Engineer: What surface does this 79-residue minibinder cover on its target, the O-acetyl-ADP-ribose deacetylase (Regulator of RNase III) from Yimella lutea?

The target sequence is: MTIKHSHTDLFDVPAVLGHQRHLAHGVNTHGVMGAGVAKQFARRYPQLLPAYRAYINHCTRYDIQLPGDWFRFEAGTDVIHNLFSQDAPGPTAQLEWLELSLSHAMNSCEPDVTIHLPWIGAGIGGLTRQEVARTFLSVASDYPDVHLHVHTHPAEEIDEHAVKILFG

The starting binder is: EEFVWDDEFEERMAGVMDELWEDNPDMLTVEDVERFIAKMAEEGGISEEEARELLKEKMPEVNYIINQFLARNRRRRRR

Predicted starting complex, target first:
Amino acid sequence: MTIKHSHTDLFDVPAVLGHQRHLAHGVNTHGVMGAGVAKQFARRYPQLLPAYRAYINHCTRYDIQLPGDWFRFEAGTDVIHNLFSQDAPGPTAQLEWLELSLSHAMNSCEPDVTIHLPWIGAGIGGLTRQEVARTFLSVASDYPDVHLHVHTHPAEEIDEHAVKILFG
Amino acid sequence: EEFVWDDEFEERMAGVMDELWEDNPDMLTVEDVERFIAKMAEEGGISEEEARELLKEKMPEVNYIINQFLARNRRRRRR
């Protein structure tokens, strides 16, 4: 496995000919993508919000637990991994749910895929970037043929300590 | 004679899908999906390729959920 970090907008990652672009972000179980990075995903992928809500409704119908789950959504050559790291909007992110949901996403990927992701759970979700970095490293170590590329948005300052943790 | 996607056909296919989920709500195999597609093709008098495209077009939410469970179960355990 390889973990990379860049001070870039994850949506600016270029497409690679013949390959899918994999992006991940954190979501709640209430069917709302109204703020932060989730709002940007809903805006860029018009069918994402209805699909995510349909998945939630399906899981509710069949008593499938959503915290720690993930929802894989494909749009053109993009693959969006929606990680159920929160059980409500706001500062409700849990490291256990982030760990489980990211594990599902990485397990679903073909060898040599790179997942591009922000500091999931460390904004509105209320986790620290250092905790998130430890979780990213721990999960990635279980999936040696799948890679992570963590993006700090250009408008934000880099947390150098958290970035150092990603590299072990 | 041309196949027409109408409400009765959609309701019938939704029922077939519901039965698959009721037996194993958190486990859907590639074989289960292939059987569903074959059933749709048979019921519609169309090819399996045409049935796959109709699933994407006419039942997009079902299609997204199918793809989710196929992804969930493909590499369920790692060593």
């Amino acid at each position: 496995m390889t973990i990379k970090h860049s001070h870039t907008d994850l949506f600016d990652v270029p497409a690679v000919l013949g390959h899918q672009r994999h992006l991940a972000h954190g979501v709640n179980t209430h069917g709302v993508m109204g703020a932060g990075v989730a709002k940007q995903f809903a805006r860029r992928y018009p069918q994402l919000l209805p699909a995510y809500r349909a998945y939630i409704n399906h899981c509710t119908r069949y008593d499938i637990q959503l915290p720690g789950d993930w929802f894989r959504f494909e749009a053109g050559t993009d693959v969006i991994h929606n990680l159920f790291s929160q059980d409500a909007p706001g500062p409700t992110a849990q490291l256990e749910w982030l760990e489980l949901s990211l594990s599902h996403a990485m397990n679903s990927c073909e060898p040599d895929v790179t997942i591009h992701l922000p500091w999931i759970g460390a904004g509105i979700g209320g986790l620290t970037r250092q905790e998130v970095a430890r979780t990213f490293l721990s999960v990635a170590s279980d999936y040696p043929d799948v890679h992570l590329h963590v993006h700090t948005h250009p408008a934000e300052e880099i947390d150098e300590h958290a970035v150092k943790i990603l590299f072990g | 004679e041309e196949f027409v996607w109408d409400d009765e056909f959609e309701e019938r296919m939704a029922g077939v899908m519901d039965e698959l989920w009721e037996d194993n709500p958190d486990m859907l195999t590639v074989e289960d999906v292939e059987r569903f597609i074959a059933k749709m093709a048979e019921e519609g008098g169309i090819s399996e390729e045409e049935a796959r495209e109709l699933l994407k077009e006419k039942m997009p939410e079902v299609n997204y959920i199918i793809n989710q469970f196929l992804a969930r179960n493909r590499r369920r355990r790692r060593r």

Analyst: It covers a helical face and a neighbouring strand. The binder's first helix and the loop after it meet target H58, R61, Y62 and I64. Its fourth helix lies across target A51, A54, Y55 and H58 and the strand from D69 to F73, and leads into an arginine-rich tail. The structures and binding outcomes here are all computed predictions, with no measurements behind them.

Engineer: With the starting design as the incumbent, does R78D tend to improve or spoil binding?

Analyst: It is predicted to do neither. Binder R78, in the tail, forms a salt bridge with target D145, while the aspartate finds no lasting partner. That the charge can be reversed suggests this bridge contributes little. The incumbent stays.

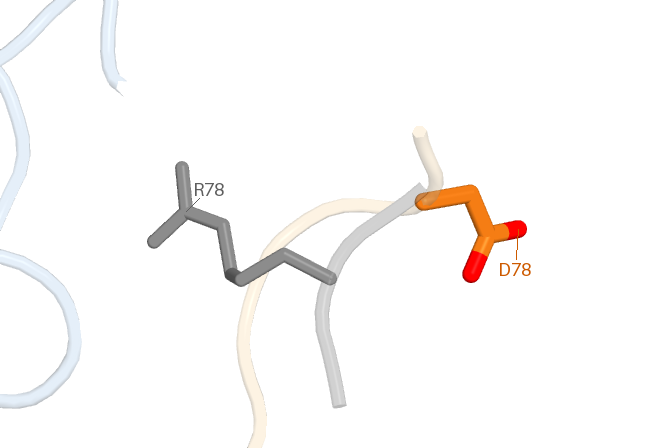
R78D, with the old binder laid onto the new pose, the old side chain gray and the new one orange; target residues, blue elsewhere, are too distant to be drawn. Here and below, any dashes link polar atoms that lie close in one sampled model; the discussion ignores those that don't recur across predictions.

Engineer: With F69L, does the binder become less sticky toward the target?

Analyst: No, it is predicted to become stickier. In the binder's fourth helix, F69 rests against target Y55, H58 and I64, whereas leucine only grazes H58. Meanwhile, the backbone of binder P25 gains a hydrogen bond to target H58. The smaller side chain may let the surrounding binder settle more comfortably. This candidate becomes the incumbent.

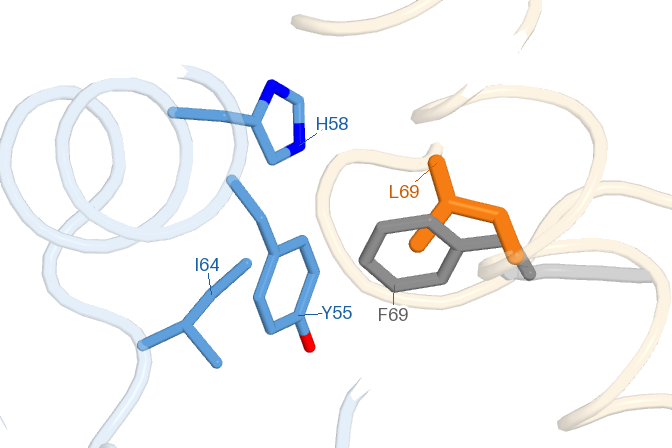
F69L with target Y55, H58 and I64.

Engineer: Would W21F bind better or worse than the incumbent?

Analyst: Better, according to the prediction. Tryptophan and phenylalanine at this first-helix position both lie against target H58 and Y62, so the smaller ring seems sufficient and may fit more easily. Farther away, binder R76 gains a hydrogen bond to the backbone of target C109 and a salt bridge with target D145, though their share in the gain is unclear. W21F is carried forward with F69L.

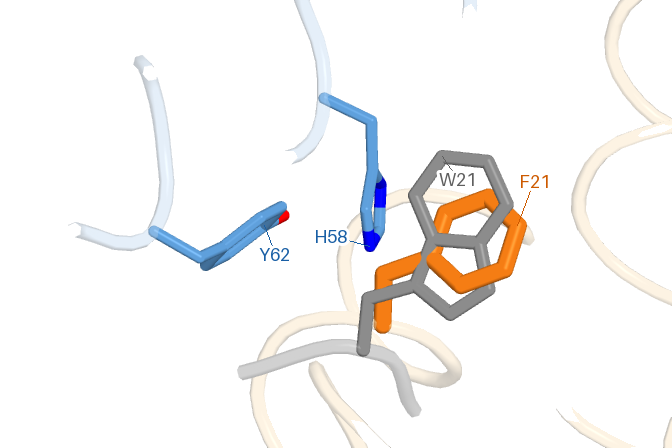
W21F with target H58 and Y62.

Engineer: Does Q68L improve affinity?

Analyst: No, predicted affinity drops sharply. Binder Q68, in the fourth helix, nestles against target Y55, W70 and F71 and hydrogen bonds to the backbone of target W70 and R72. The leucine candidate cannot be placed reliably on the target, so its contacts are unknown. Leucine's side chain cannot make hydrogen bonds, and it plausibly leaves the strand's polar backbone groups without a partner. The mutation is dropped.

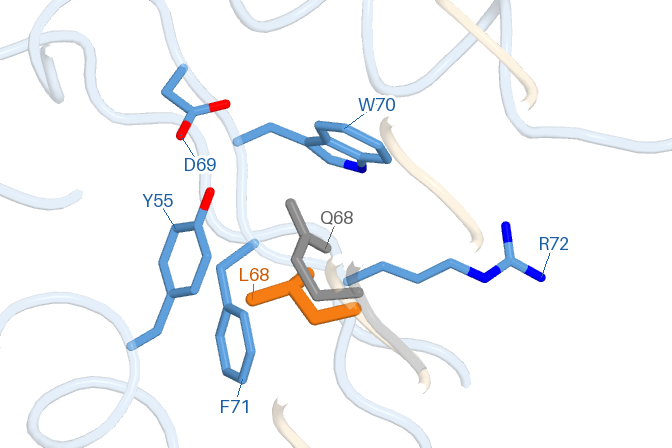
Q68L laid onto the earlier design's pose, with target Y55, D69, W70, F71 and R72.

Engineer: What's the likely effect of Q68H?

Analyst: Likely no real change in predicted binding. Histidine, which like glutamine can donate and accept hydrogen bonds, keeps the same packing and backbone bonds and adds a hydrogen bond to target Y55. Elsewhere, binder Y64 reaches target Q47, binder I65 meets target Y55, and binder R75 hydrogen bonds to target H104. However, binder A71 loses target W70 and binder R74 loses target S108. These shifts may cancel out, and the incumbent keeps Q68.

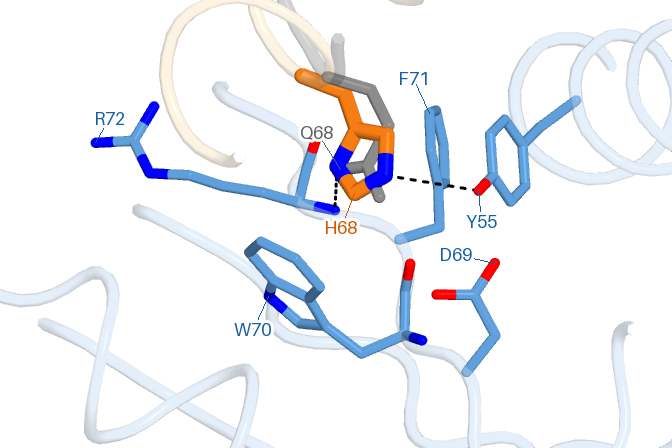
Q68H with target Y55, D69, W70, F71 and R72.

Engineer: True or false: N67L would cost the binder some binding.

Analyst: False; binding is predicted to hold. Although binder position 67 adjoins Q68, neither asparagine nor leucine there keeps in contact with the target. Consecutive residues in a helix point in different directions, which may explain why leucine is tolerated here. The incumbent is unchanged.

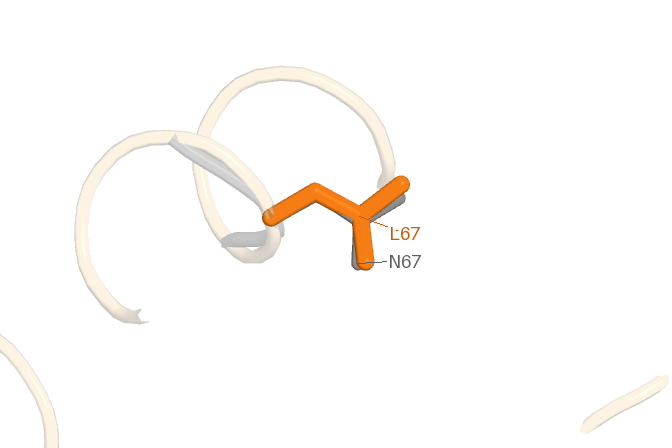
N67L, with no target residue near enough to be drawn.

Engineer: Does the combination E2N/M17A/Q68H/R78K tend to improve or spoil binding?

Analyst: It is predicted to improve it. Of the mutated binder positions, only 68 engages the target, with histidine again keeping glutamine's contacts and adding the hydrogen bond to target Y55. Position 2 near the N-terminus, 17 in the first helix and 78 in the tail have no persistent contact before or after; the original R78 bridge is already absent in the incumbent. Binder E22 gains a salt bridge with target R61 and binder Y64 reaches target Q47, while binder D26 and R74 lose their packing against target I64 and S108, respectively.

No single mutation can take the credit, since Q68H alone makes little difference and the others are not tried separately. All four enter the new incumbent.

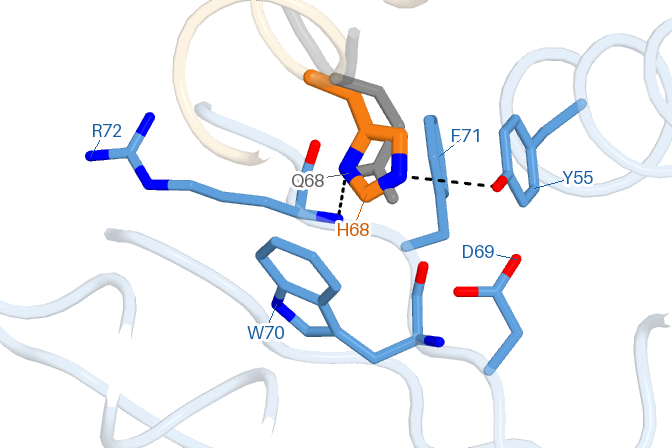
Q68H within the combined candidate, with target Y55, D69, W70, F71 and R72.

Engineer: Does R79Q make the binder less sticky?

Analyst: No, it is modelled as about equally sticky. This is the binder's last residue, and neither arginine nor glutamine has a settled partner on the target, so its charge appears dispensable. The mutation is not kept.

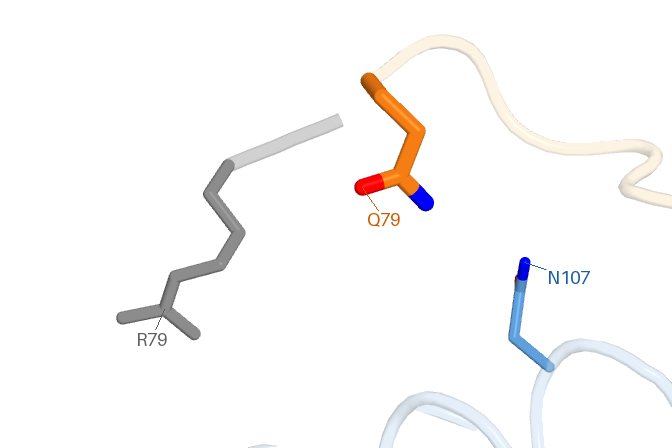
R79Q with target N107, the old binder laid onto the new pose.

Engineer: Would G44A bind better or worse than the incumbent?

Analyst: Neither; computed binding is about the same. Position 44 lies in the binder's second helix and engages the target with neither residue. Alanine generally suits a helix better than glycine does, but any such benefit does not show here. G44 stays.

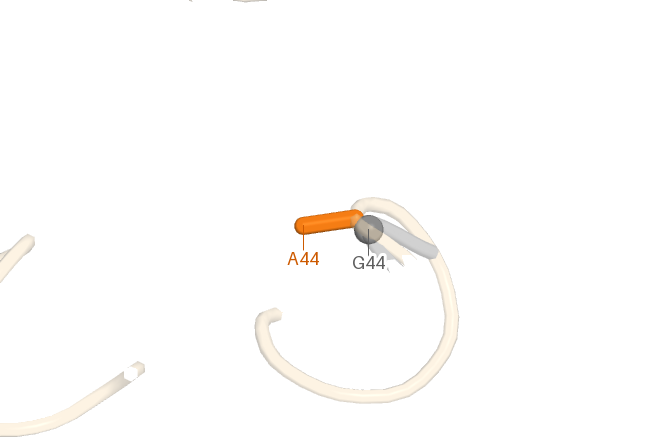
G44A, with no target residue near enough to be drawn.

Engineer: Does affinity improve with R75I?

Analyst: No, predicted affinity is steady. Binder R75, late in the fourth helix, leans on target N107 and hydrogen bonds to it through its own backbone. With isoleucine those contacts disappear, which suggests they carry little weight. The incumbent stands.

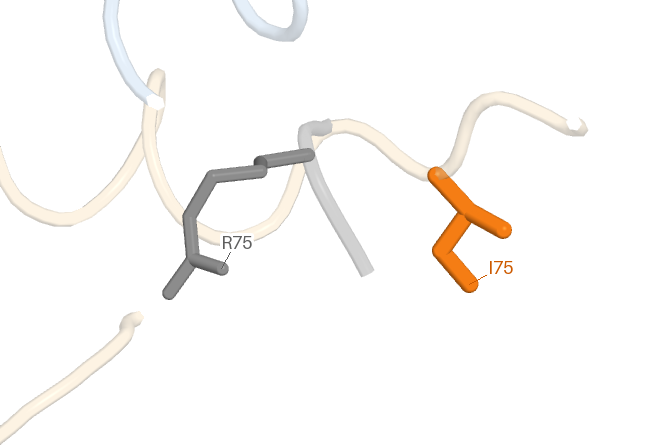
R75I, with the old binder laid onto the new pose and no target residue near enough to be drawn.

Engineer: What's the likely effect of R72W in the binder?

Analyst: A loss in binding is expected. From the fourth helix, binder R72 forms a salt bridge with target D69, hydrogen bonds to target Y55 and lies along target W70. Tryptophan still meets W70 and also reaches target H104, but gives up the polar interactions. Added aromatic contact apparently cannot replace them, so the arginine stays.

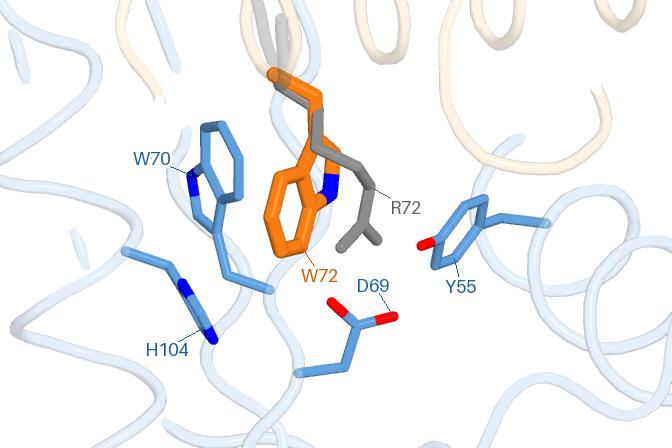
Binder R72W with target Y55, D69, W70 and H104.

Engineer: True or false: H68Y would cost some binding.

Analyst: True, and the predicted loss is large. Binder H68 hydrogen bonds to target Y55 and to the backbone of target W70 and R72, whereas the tyrosine candidate has no trustworthy bound arrangement. Tyrosine can form hydrogen bonds too, but it is probably too bulky, with its hydroxyl too far out to reproduce these. Together with Q68L, this suggests the site needs both modest size and well-placed polar atoms. H68 remains.

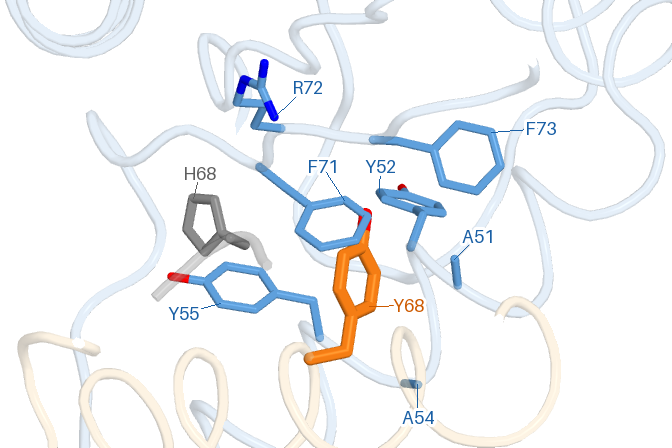
H68Y laid onto the earlier design's pose, with target residues including A51, Y55, F71, R72 and F73.

Engineer: Does D26E tend to help or harm binding?

Analyst: It seems to do neither in the predictions. Binder D26, in the loop after the first helix, only brushes target I64, and the longer glutamate rests against it more fully. Binder R74 also gains a salt bridge with target E110, and binder R77 meets target P111. These extra contacts bring no clear benefit, and the incumbent keeps D26.

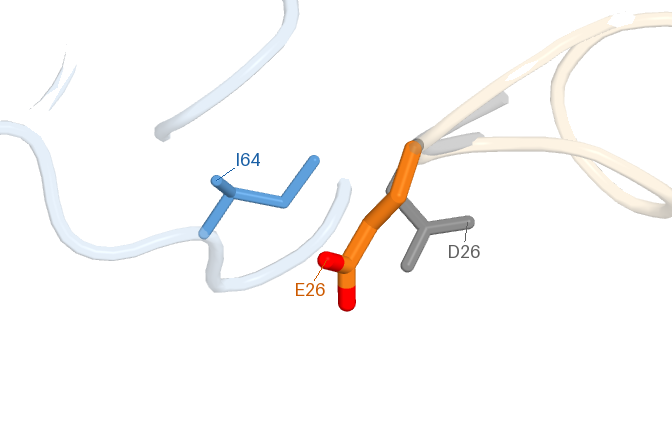
D26E with target I64.

Engineer: With P25D, is the binder less sticky?

Analyst: Yes, it is predicted to be less sticky. In that same loop, binder P25 sits against target Y62 while its backbone hydrogen bonds to target H58. Aspartate loses both and merely skims target I64. The salt bridge from binder E22 to target R61 also goes, although the backbone of binder D18 gains a hydrogen bond to target Y62. Proline's rigid, nonpolar ring may both shape the loop and suit the tyrosine. P25 is retained.

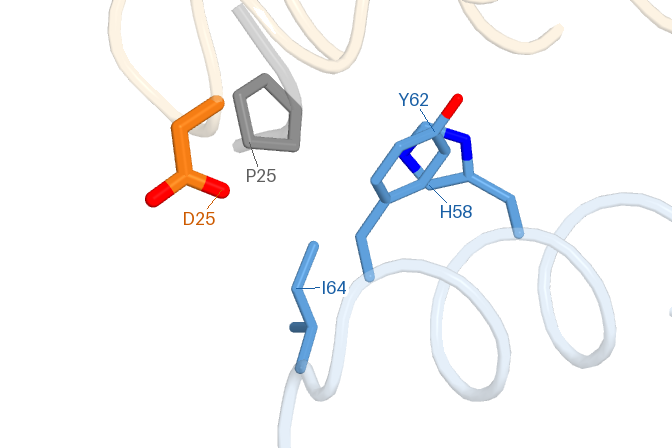
P25D with target H58, Y62 and I64.

Engineer: Would R77Q bind better or worse than the incumbent?

Analyst: Neither; it is predicted to bind about as well. Binder R77, in the tail, has only glancing contact with target N107 and Y143, and glutamine has none that persists. There seems to be little to lose, and the incumbent stays.

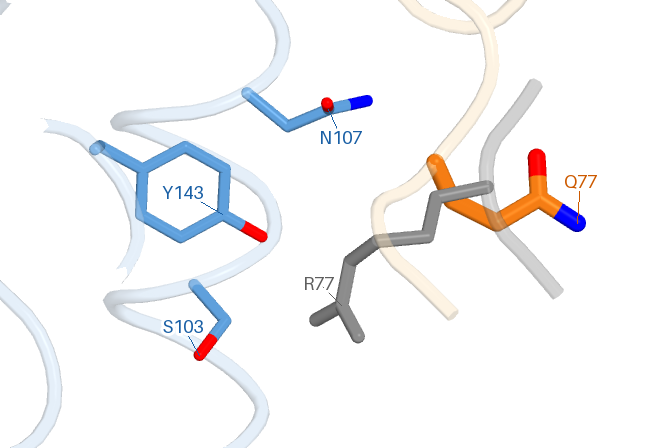
R77Q with target S103, N107 and Y143.

Engineer: Which design is best overall?

Analyst: The incumbent carrying E2N/M17A/W21F/Q68H/F69L/R78K. It is predicted to bind far better than the starting design, and its interface is modelled with confidence.

Its sequence is: ENFVWDDEFEERMAGVADELFEDNPDMLTVEDVERFIAKMAEEGGISEEEARELLKEKMPEVNYIINHLLARNRRRRKR

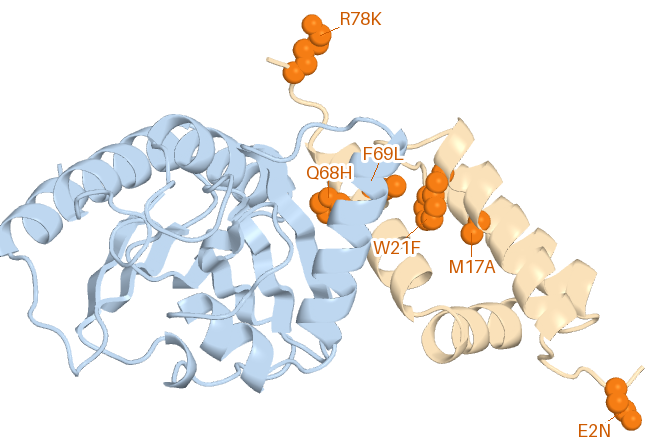
The whole final complex, with the target pale blue, the binder pale orange and side chains that differ from the start as orange spheres.

Engineer: What does this target want from a binder?

Analyst: The predictions favor polar anchors on the binder's fourth helix: glutamine or histidine at 68 to bond with the target strand's backbone, and arginine at 72 to pair with target D69 and Y55. Binder E61, Y64 and I65 supply packing nearby, and binder D18 and E22 pair with target R61, though no mutation probes these positions.

Around target H58 and Y62, the predictions favor trimmer hydrophobic side chains on the binder, phenylalanine over tryptophan at 21 and leucine over phenylalanine at 69, along with proline at 25. Single mutations at binder 26, 44, 67, 75 and 77 to 79 change little, even when contacts come or go. The choices to avoid are tryptophan at 72, aspartate at 25 and, above all, leucine or tyrosine at 68.